# Redesigning a Three-Helix Binder for Ribosomal Protein L14

## The target and its site

The target is the 60S ribosomal protein L14 from a fungus, a component of the large ribosomal subunit; the chain used here may be one domain of it.

Target sequence: MAKSTFKRFAEAGRVVVINYGPDANKIAVIVDIIDHNRALIDGPTTGVPRQELSFRRMVLTGLKVKNLPRNSKTGHLKKLMEEQKTEEVWQQTAWSKKIVQRETRANLTDFERFQVAHHQLVRSRQIRNNAAKLLKAQKASA

The binder is a small protein of three helices.

Starting binder sequence: SRQALLDMVDLMIDDGLQIIMYAQNRYWDDITEEIFERLVEGENQINTVSLLLEQGADPVVLIRMLIPTYDALFEAVEELQERRRARQ

Predicted structure:
């Protein structure tokens, strides 16, 4: 169920995060809609080359580059992004900060990443259930 | 006991942050902004509980706050798992 009344439309100017591939975690901007499955994106401030990309390989953000004409060239887009400080606004979001945090952590704790996969979730569910039992026992004793 | 309740709060704080870290590391390529905001909200709730624990809040109240936080985190992880299967 959606938690916000605002919708993020796939439209010219919409800032997206690339899900995976060589440019994963970088932002780019939709410059045109190609069809119901693909958009033309361009990320001049992050080194993402102008390319067609499936909507399945991107995530729409709440950010938009204002006044971007459809099919704008890379240079015009870069100028608008610099004028609107799009990269700086992105860097203030919780999402971008968590990307940096995650990348820093991955460099320091590869061992922990490998150890916590499936076992972690089983343990966590047990902890949650034991906490609920402890609350119930505490009320019955009091 | 009161000590058992306090020990459970400490355990849930540590484990809850590990769930969030696990979700971000294991399923990074599947995270949407909406799912990520849910993980951030869970982290904020856990950090709030940690602060309240330092201030001497009742551990029964703290555990009651953490249980729905855990349930929301499990839902987010389930959605990440579903997105991974659909992508493959």
């Amino acid at each position: 169920m959606a938690k916000s009344t605002f919708k993020r439309f796939a439209e010219a100017g919409r800032v997206v995060v690339i899900n995976y591939g060589p440019d994963a975690n970088k932002i780019a901007v939709i410059v045109d809609i190609i069809d119901h499955n693909r958009a033309l994106i361009d990320g001049p401030t992050t080194g993402v080359p102008r390319q067609e990309l499936s909507f399945r390989r991107m995530v729409l953000t709440g950010l938009k580059v204002k006044n971007l004409p459809r099919n704008s060239k890379t240079g015009h887009l870069k100028k608008l992004m610099e004028e609107q400080k799009t990269e700086e606004v992105w860097q203030q979001t919780a999402w971008s900060k968590k990307i940096v945090q995650r990348e820093t952590r991955a460099n320091l704790t590869d061992f922990e990443r490998f150890q916590v996969a499936h076992h972690q979730l089983v343990r966590s569910r047990q902890i949650r259930n034991n906490a609920a039992k402890l609350l119930k026992a505490q009320k019955a004793s009091a | 006991s009161r000590q058992a309740l306090l020990d459970m709060v400490d355990l849930m704080i540590d484990d809850g942050l590990q769930i969030i870290m696990y979700a971000q590391n294991r399923y990074w390529d599947d995270i949407t902004e909406e799912i990520f905001e849910r993980l951030v909200e869970g982290e904020n709730q856990i950090n709030t509980v940690s602060l309240l624990l330092e201030q001497g809040a009742d551990p029964v109240v703290l555990i009651r706050m953490l249980i729905p936080t855990y349930d929301a985190l499990f839902e987010a992880v389930e959605e990440l798992q579903e997105r991974r299967r659909a992508r493959q």

The site lies mostly on the target's helices. Greasy residues (Ala117, Leu121, Ile127, Ala131, Leu134, Leu135) run between basic ones (Lys98, Arg102, Arg125, Arg128), with Trp95 and a loop at Thr61 and Gly62 nearby. The starting binder lays helix 1 and helix 3 along the greasy stretch and sets helix 2 near Trp95 and Lys98.

Structures and outcomes alike come from a computer model's predictions, and no experiment has tested them.

Each variant below is compared with the template, meaning the best design so far. Try to answer each problem before reading its solution.

## E75A

Problem: Glu75 sits on the binder's helix 3 and has no steady contact with the target. Would you be able to tell me whether E75A damages the interface between this binder and the target?

Solution: No, binding likely holds, and the template stays as it is. Ala75 touches nothing on the target either. Asp15 of the binder loses a hydrogen bond to the target's Gln120, but the overall prediction hardly moves. A side chain that makes no contact probably has little to lose.

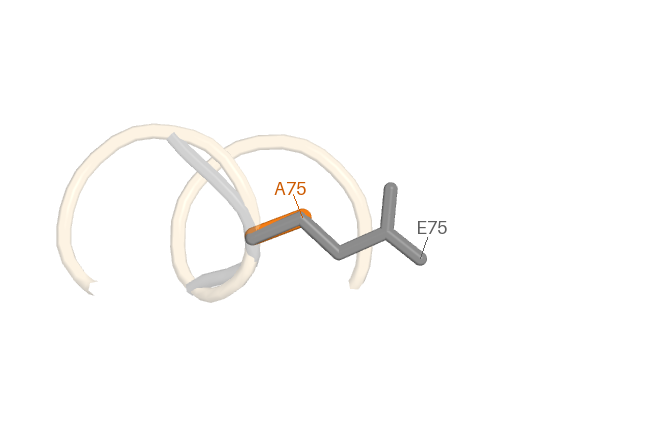
Close-up of E75A, with the old side chain in gray and the new one in orange; target residues would be blue, but none is close enough to be drawn. Only one of the repeated predictions is pictured each time, with dashes for its possible hydrogen bonds; the description keeps to bonds found in a majority of the models.

## D71S

Problem: Asp71, on the binder's helix 3, forms a salt bridge with the target's Arg128. How does D71S alter the way the binder recognises the target?

Solution: Recognition is predicted to worsen, so the template is kept. The model does not settle on a reliable placement for this variant, so its new contacts can't be read. The likely reason is charge: serine is polar but neutral, and can't replace the salt bridge to Arg128.

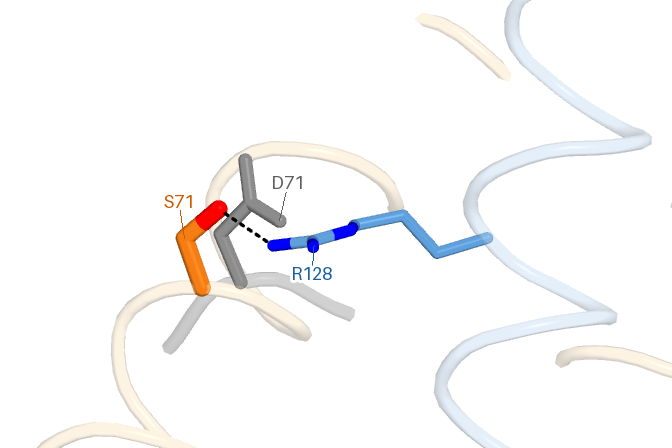
Close-up of D71S beside the target's Arg128.

## E33D

Problem: Glu33, at the start of the binder's helix 2, packs against the target's Thr61 and Trp95, and its side chain hydrogen-bonds to the backbone of Gly62. Is E33D something I'd regret ordering, binding-wise?

Solution: Not really; predicted binding is unchanged, and the template stays. Asp33 gives up those contacts and forms a salt bridge with the target's Arg57 instead. Both residues are acidic, so the shorter one may still find a basic partner here.

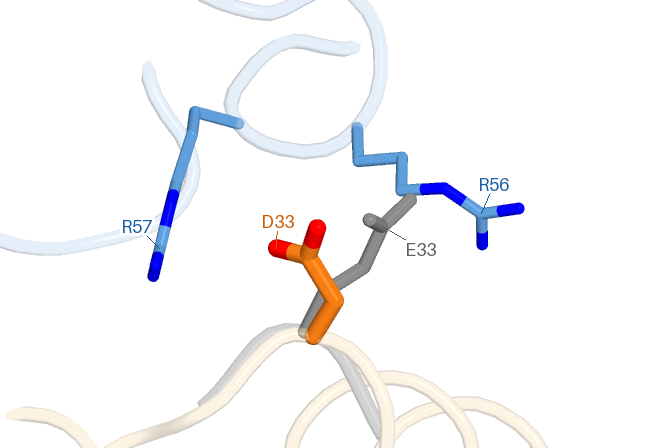
Close-up of E33D with the target's Arg56 and Arg57.

## W28E

Problem: Trp28, near the end of the binder's helix 1, packs against the target's Ile99 and Arg102. After W28E, does the binder bind the target more or less avidly?

Solution: Much more avidly, the model predicts, and this variant becomes the template. The whole binder shifts on the target. Glu28 now lies against Phe55 and Arg56, while Asp10 gains a salt bridge with Lys98, which Ile13 and Asp14 also touch. An acid suits the charge of Arg56, but the new placement may matter as much as the new side chain.

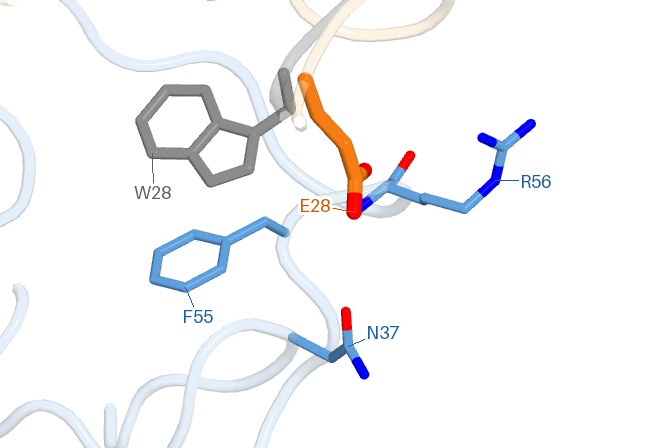
Close-up of W28E with the target's Asn37, Phe55 and Arg56.

## M21N

Problem: In the new placement, Met21 on the binder's helix 1 packs against the target's Val59 and Trp95. True or false: the M21N variant binds the target less tightly than the template does.

Solution: True; it is predicted to bind far less tightly, and the template is kept. Asn21 finds no steady contact. Nearby, Asp14 loses a salt bridge with Arg102, Tyr22 loses Gln120, and Gln24 loses its hydrogen bond to the backbone of Leu60. A short polar side chain is probably a poor substitute for methionine against valine and tryptophan.

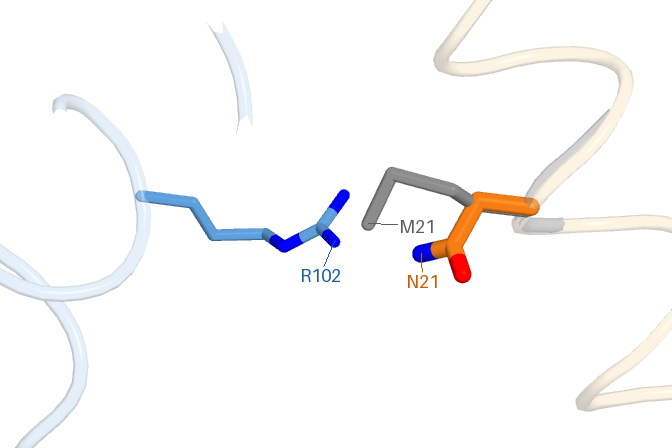
Close-up of M21N with the target's Arg102.

## N25Q

Problem: Asn25, on the binder's helix 1, hydrogen-bonds to the target's Asn19. Would you be able to tell me whether N25Q damages the interface between this binder and the target?

Solution: No, it likely benefits binding, and the variant becomes the template. The side chain of Gln25 hydrogen-bonds to the backbone of Met58 and packs against Val116, which the binder's Tyr22 now touches too. Glutamine keeps the amide but is longer, which may let it reach both.

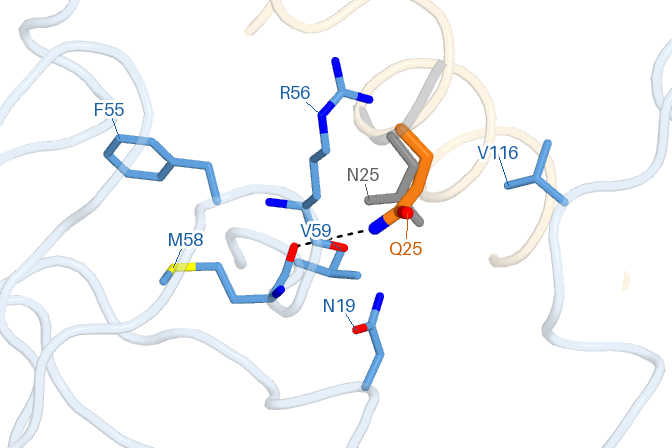
Close-up of N25Q with the target's Asn19, Phe55, Arg56, Met58, Val59 and Val116.

## S50D

Problem: Ser50, on the binder's helix 2, packs against the target's Ala94. How does S50D alter the way the binder recognises the target?

Solution: Recognition is predicted to worsen badly, and the template is kept. Asp50 makes no steady contact and the binder shifts. Leu17 comes away from Ala94 and Trp95, and Met21 from Val59. A charged group is probably unwelcome where a small side chain met alanine.

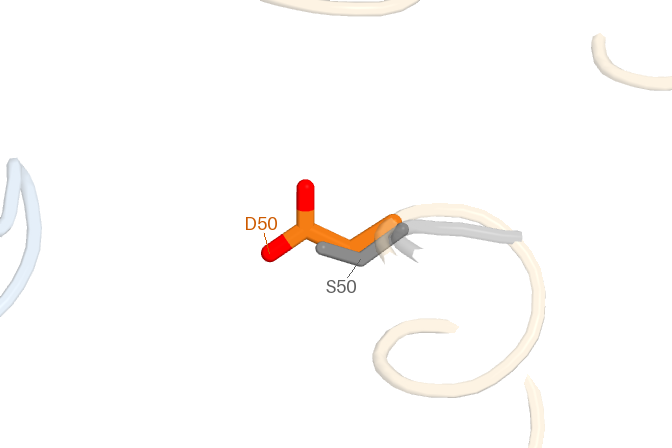
Close-up of S50D; no target residue is close enough to be drawn.

## D71W

Problem: Asp71 on helix 3 still holds its salt bridge with the target's Arg128. Is D71W something I'd regret ordering, binding-wise?

Solution: Probably; predicted binding gets far worse, and the template is kept. Trp71 does pack against Arg128, but Tyr22 loses Val116 and Ile67 loses Ala132. As with serine, the negative charge is gone, and contact with the arginine alone does not seem to make up for it.

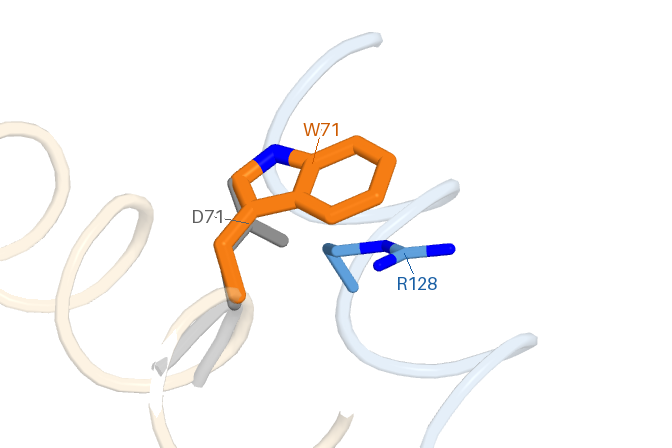
Close-up of D71W beside the target's Arg128.

## L17F

Problem: Leu17, on the binder's helix 1, packs against the target's Ala94 and Trp95. After L17F, does the binder bind the target more or less avidly?

Solution: Apparently neither; predicted binding looks unchanged, and the template stays. Phe17 touches the same two residues. Elsewhere, Gln24 gains Val59 and Asp29 gains a salt bridge with Arg56, while Ser50 loses Ala94 and Glu54 loses Lys97. Both side chains are greasy, so either probably suits this spot.

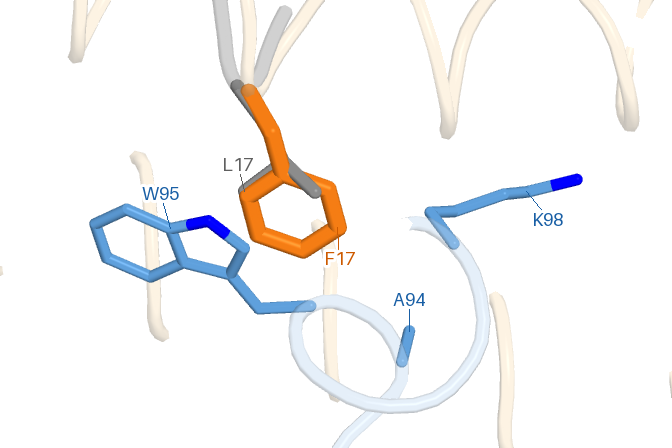
Close-up of L17F with the target's Ala94, Trp95 and Lys98.

## E28W, P68A and Y70F

Problem: Three mutations arrive together. Glu28 on helix 1 only grazes the target's Phe55 and Arg56; on helix 3, Pro68 touches nothing, and Tyr70 packs against Arg128. True or false: the E28W, P68A, Y70F variant binds the target less tightly than the template does.

Solution: False; it is predicted to bind more tightly, and it becomes the template. Trp28 now packs against Lys7, Phe9, Ala10, Phe55 and Leu60, and its backbone hydrogen-bonds to Lys7. Ala68 makes no contact, and Phe70 stays on Arg128. A large aromatic side chain suits such a greasy pocket, but this variant alone can't divide the credit among the three.

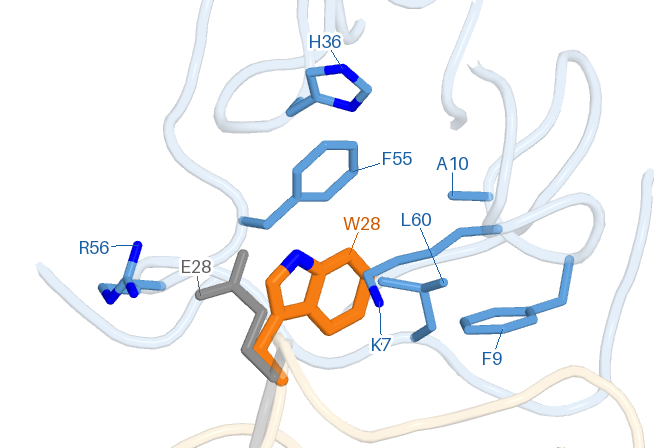
Close-up of E28W with the target's Lys7, Phe9, Ala10, His36, Phe55, Arg56 and Leu60.

## Q24R

Problem: Gln24, on the binder's helix 1, packs against the target's Val59 and Leu60, and its side chain hydrogen-bonds to the backbone of Leu60. Would you be able to tell me whether Q24R damages the interface between this binder and the target?

Solution: Yes, binding likely suffers, and heavily; the template is kept. Arg24 packs against Asn19 instead, and the binder shifts. Asp10 and Ile13 lose Lys98, and Leu17 loses Ala94. An added positive charge is probably a poor fit for a target surface already rich in them.

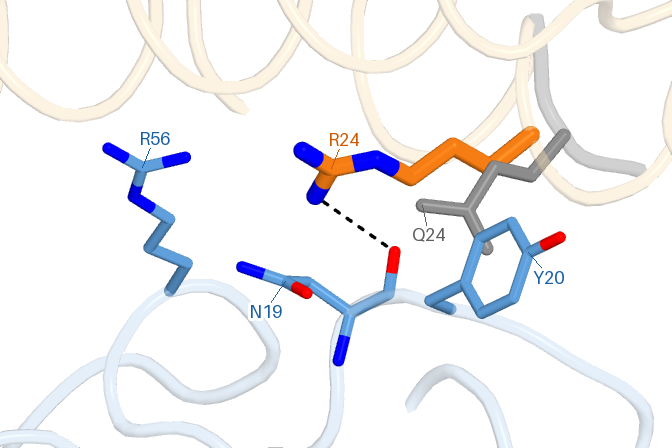
Close-up of Q24R with the target's Asn19, Tyr20 and Arg56.

## D14S, L17Y and I46V

Problem: On helix 1, Asp14 packs against the target's Lys98, and Leu17 against Ala94 and Trp95. On helix 2, Ile46 makes only slight contact with Ala94. How does the D14S, L17Y, I46V combination alter the way the binder recognises the target?

Solution: Recognition is predicted to worsen badly, and the template is kept. Ser14 and Val46 have no steady contact, Tyr17 just brushes Arg102, and the binder shifts. Gln24 loses Leu60, and Trp28 loses its backbone hydrogen bond to Lys7. The three mutations can't be separated here.

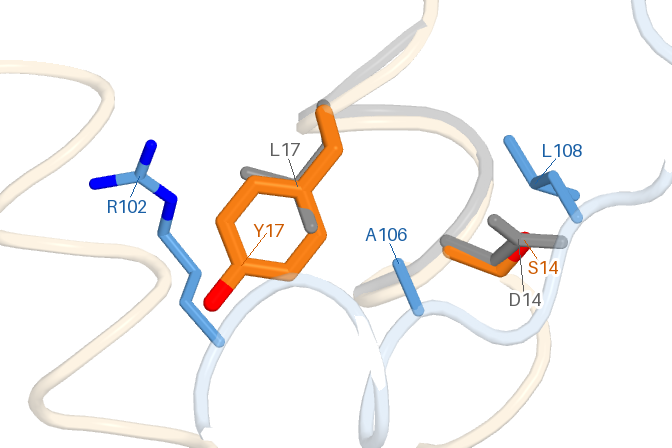
Close-up of L17Y and D14S with the target's Arg102, Ala106 and Leu108.

## I19F, Q25N and E37D

Problem: On helix 1, Ile19 packs against the target's Ser124, and Gln25 lightly touches Asn19 and Val59. Glu37, on helix 2, touches nothing. Is this I19F, Q25N, E37D variant something I'd regret ordering, binding-wise?

Solution: Probably; predicted binding gets far worse, and the template is kept. Phe19 reaches Gln120 and Leu121 as well as Ser124, yet Gln24 loses Val59 and Trp28 loses Lys7. Asn25 and Asp37 make no steady contact. The bulkier Phe19 may push neighbours out of place, but no single mutation can be blamed.

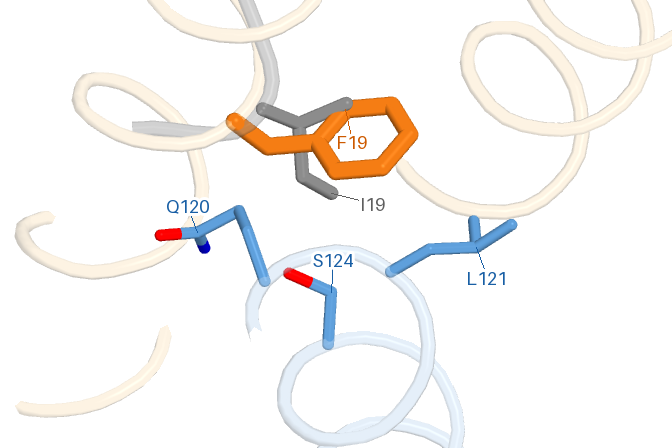
Close-up of I19F with the target's Gln120, Leu121 and Ser124.

## L17F on the newer template

Problem: The same mutation returns, now with Trp28, Ala68 and Phe70 in the binder. Leu17 still packs against the target's Ala94 and Trp95. After L17F, does the binder bind the target more or less avidly?

Solution: Apparently neither; predicted binding again looks unchanged, and the template stays. Phe17 keeps both contacts, and Glu43 gains one with Thr61. The likely reason is the same: one greasy side chain replaces another.

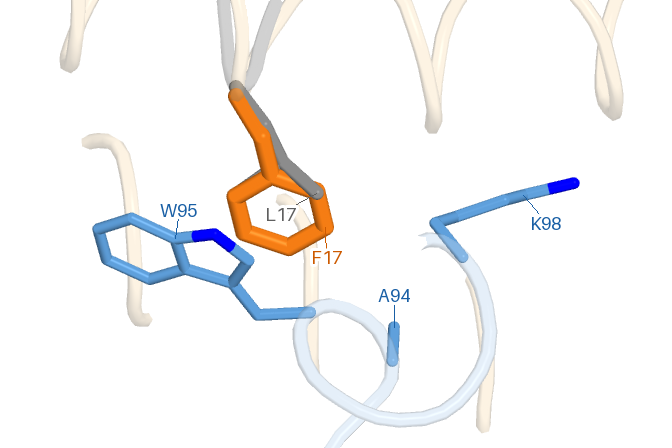
Close-up of L17F with the target's Ala94, Trp95 and Lys98.

## I13L

Problem: Ile13, on the binder's helix 1, packs against the target's Lys98. True or false: the I13L variant binds the target less tightly than the template does.

Solution: False; predicted binding is roughly equal, and the template stays. Leu13 has a looser hold on Lys98, but the two side chains are alike in size and greasiness, which probably explains the small effect.

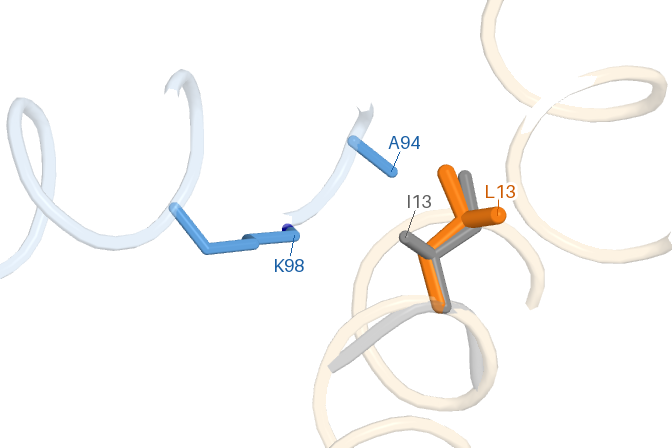
Close-up of I13L with the target's Ala94 and Lys98.

## F70Y

Problem: Phe70, on the binder's helix 3, packs against the target's Arg128. Would you be able to tell me whether F70Y damages the interface between this binder and the target?

Solution: No, binding likely holds, and the template stays. Tyr70 keeps Arg128 and adds Ser124. The aromatic ring probably matters more than the hydroxyl. This also suggests that Y70F added little to the earlier three-part gain.

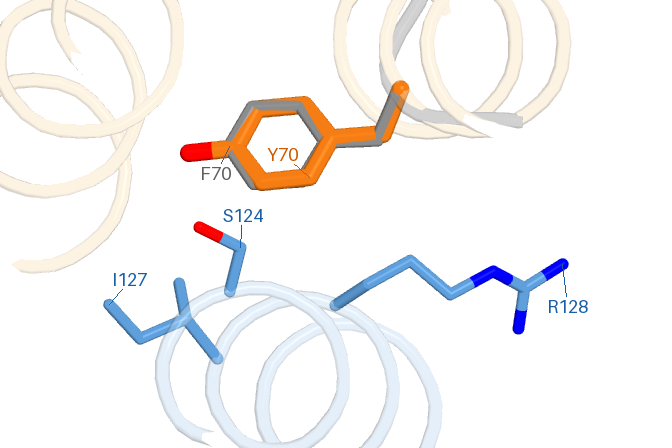
Close-up of F70Y with the target's Ser124, Ile127 and Arg128.

## L5I, Q24R and F36A

Problem: Leu5 on helix 1 packs against the target's Leu134 and Gln138. Gln24 holds Val59 and Leu60, and Phe36 on helix 2 packs against Phe9, Arg14 and Leu60. How does the L5I, Q24R, F36A combination alter the way the binder recognises the target?

Solution: Recognition is predicted to worsen badly, and the template is kept. Ile5 keeps only Gln138, Arg24 moves to Asn19 and Tyr20, and Ala36 meets Tyr20. The binder shifts, and Asp10, Ile13 and Asp14 all lose Lys98. Q24R is predicted to be very harmful alone, so it may account for much of this; the shares of the other two stay unknown.

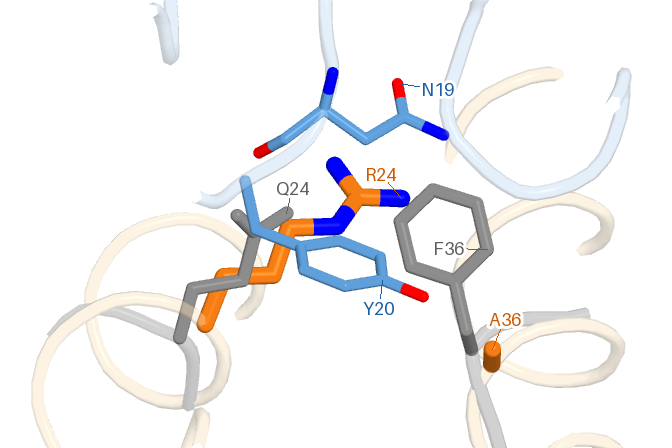
Close-up of F36A and Q24R with the target's Asn19 and Tyr20.

## I19H

Problem: Ile19, on the binder's helix 1, packs against the target's Ser124. Is I19H something I'd regret ordering, binding-wise?

Solution: Probably; predicted binding gets far worse, and the template is kept. His19 gains a hydrogen bond to Ser124 and packs against Gln120 and Leu121, but the binder shifts. Asp14 trades Lys98 for a salt bridge with Arg105, and Leu17 loses Ala94 and Trp95. Swapping a greasy side chain for a polar one probably upsets the fit more than the new bond repays.

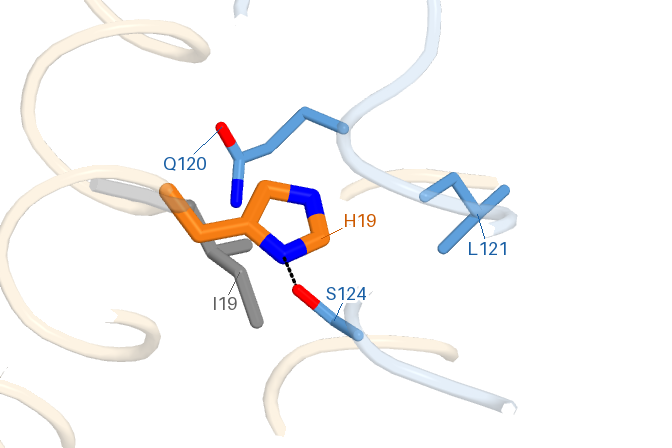
Close-up of I19H with the target's Gln120, Leu121 and Ser124.

## I67V

Problem: Ile67, on the binder's helix 3, packs against the target's Arg128, Ala131 and Ala132. After I67V, does the binder bind the target more or less avidly?

Solution: Far less avidly, the model predicts, and the template is kept. Val67 holds only Arg128, and the binder shifts: Asp10 and Ile13 lose Lys98, and Met21 loses Val59. Valine is slightly smaller, which may leave it short of the two alanines.

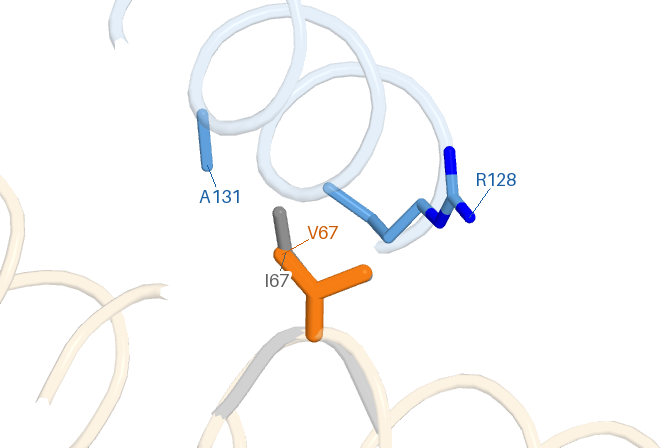
Close-up of I67V with the target's Arg128 and Ala131.

## The best design

The best design is the E28W, P68A, Y70F variant. It differs from the starting binder by N25Q, P68A and Y70F, since position 28 has returned to tryptophan, and its predicted binding is far better than the start's.

Final binder sequence: SRQALLDMVDLMIDDGLQIIMYAQQRYWDDITEEIFERLVEGENQINTVSLLLEQGADPVVLIRMLIATFDALFEAVEELQERRRARQ

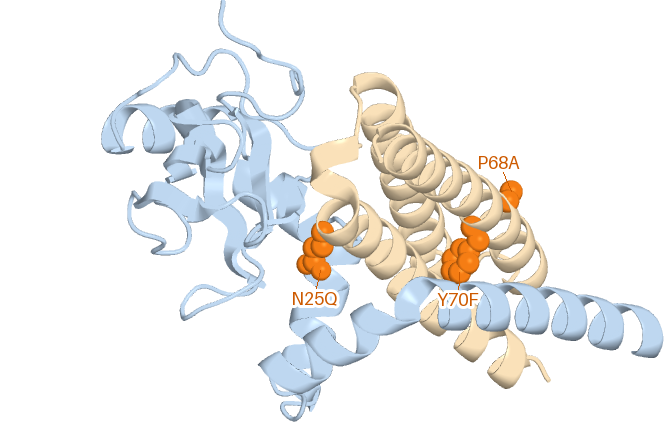
The whole final complex, with the target in pale blue, the binder in pale orange, and the side chains that differ from the start shown as orange spheres.

## What this target wants from a binder

The predictions favor a greasy core with acids placed around it. On helix 1, position 21 does best with methionine against Val59 and Trp95, and position 17 accepts leucine or phenylalanine. Position 19 favors isoleucine: histidine is predicted to be very harmful, and phenylalanine did badly too, though only in company. On helix 3, isoleucine at 67 is favored over valine, and position 70 takes either phenylalanine or tyrosine.

Position 28 depends on placement. Glutamate came with a large predicted gain over the original tryptophan, yet tryptophan returned in a better design once the binder had shifted, alongside two other mutations.

Acids suit the basic patches. Asp71 opposite Arg128 is the clearest case, since neither serine nor tryptophan replaces it well. Asp10 pairs with Lys98, a contact often lost in the weaker variants, though position 10 itself was never changed. At position 33, either acid serves.

Uncharged amides suit positions 24 and 25: glutamine at 24 holds Leu60, and at 25 it is favored over asparagine. The predictions advise against arginine at 24, a charge at position 50 beside Ala94, and a small polar side chain at 21. They also suggest judging a mutation by the whole interface, because a new local contact can come with a worse fit elsewhere.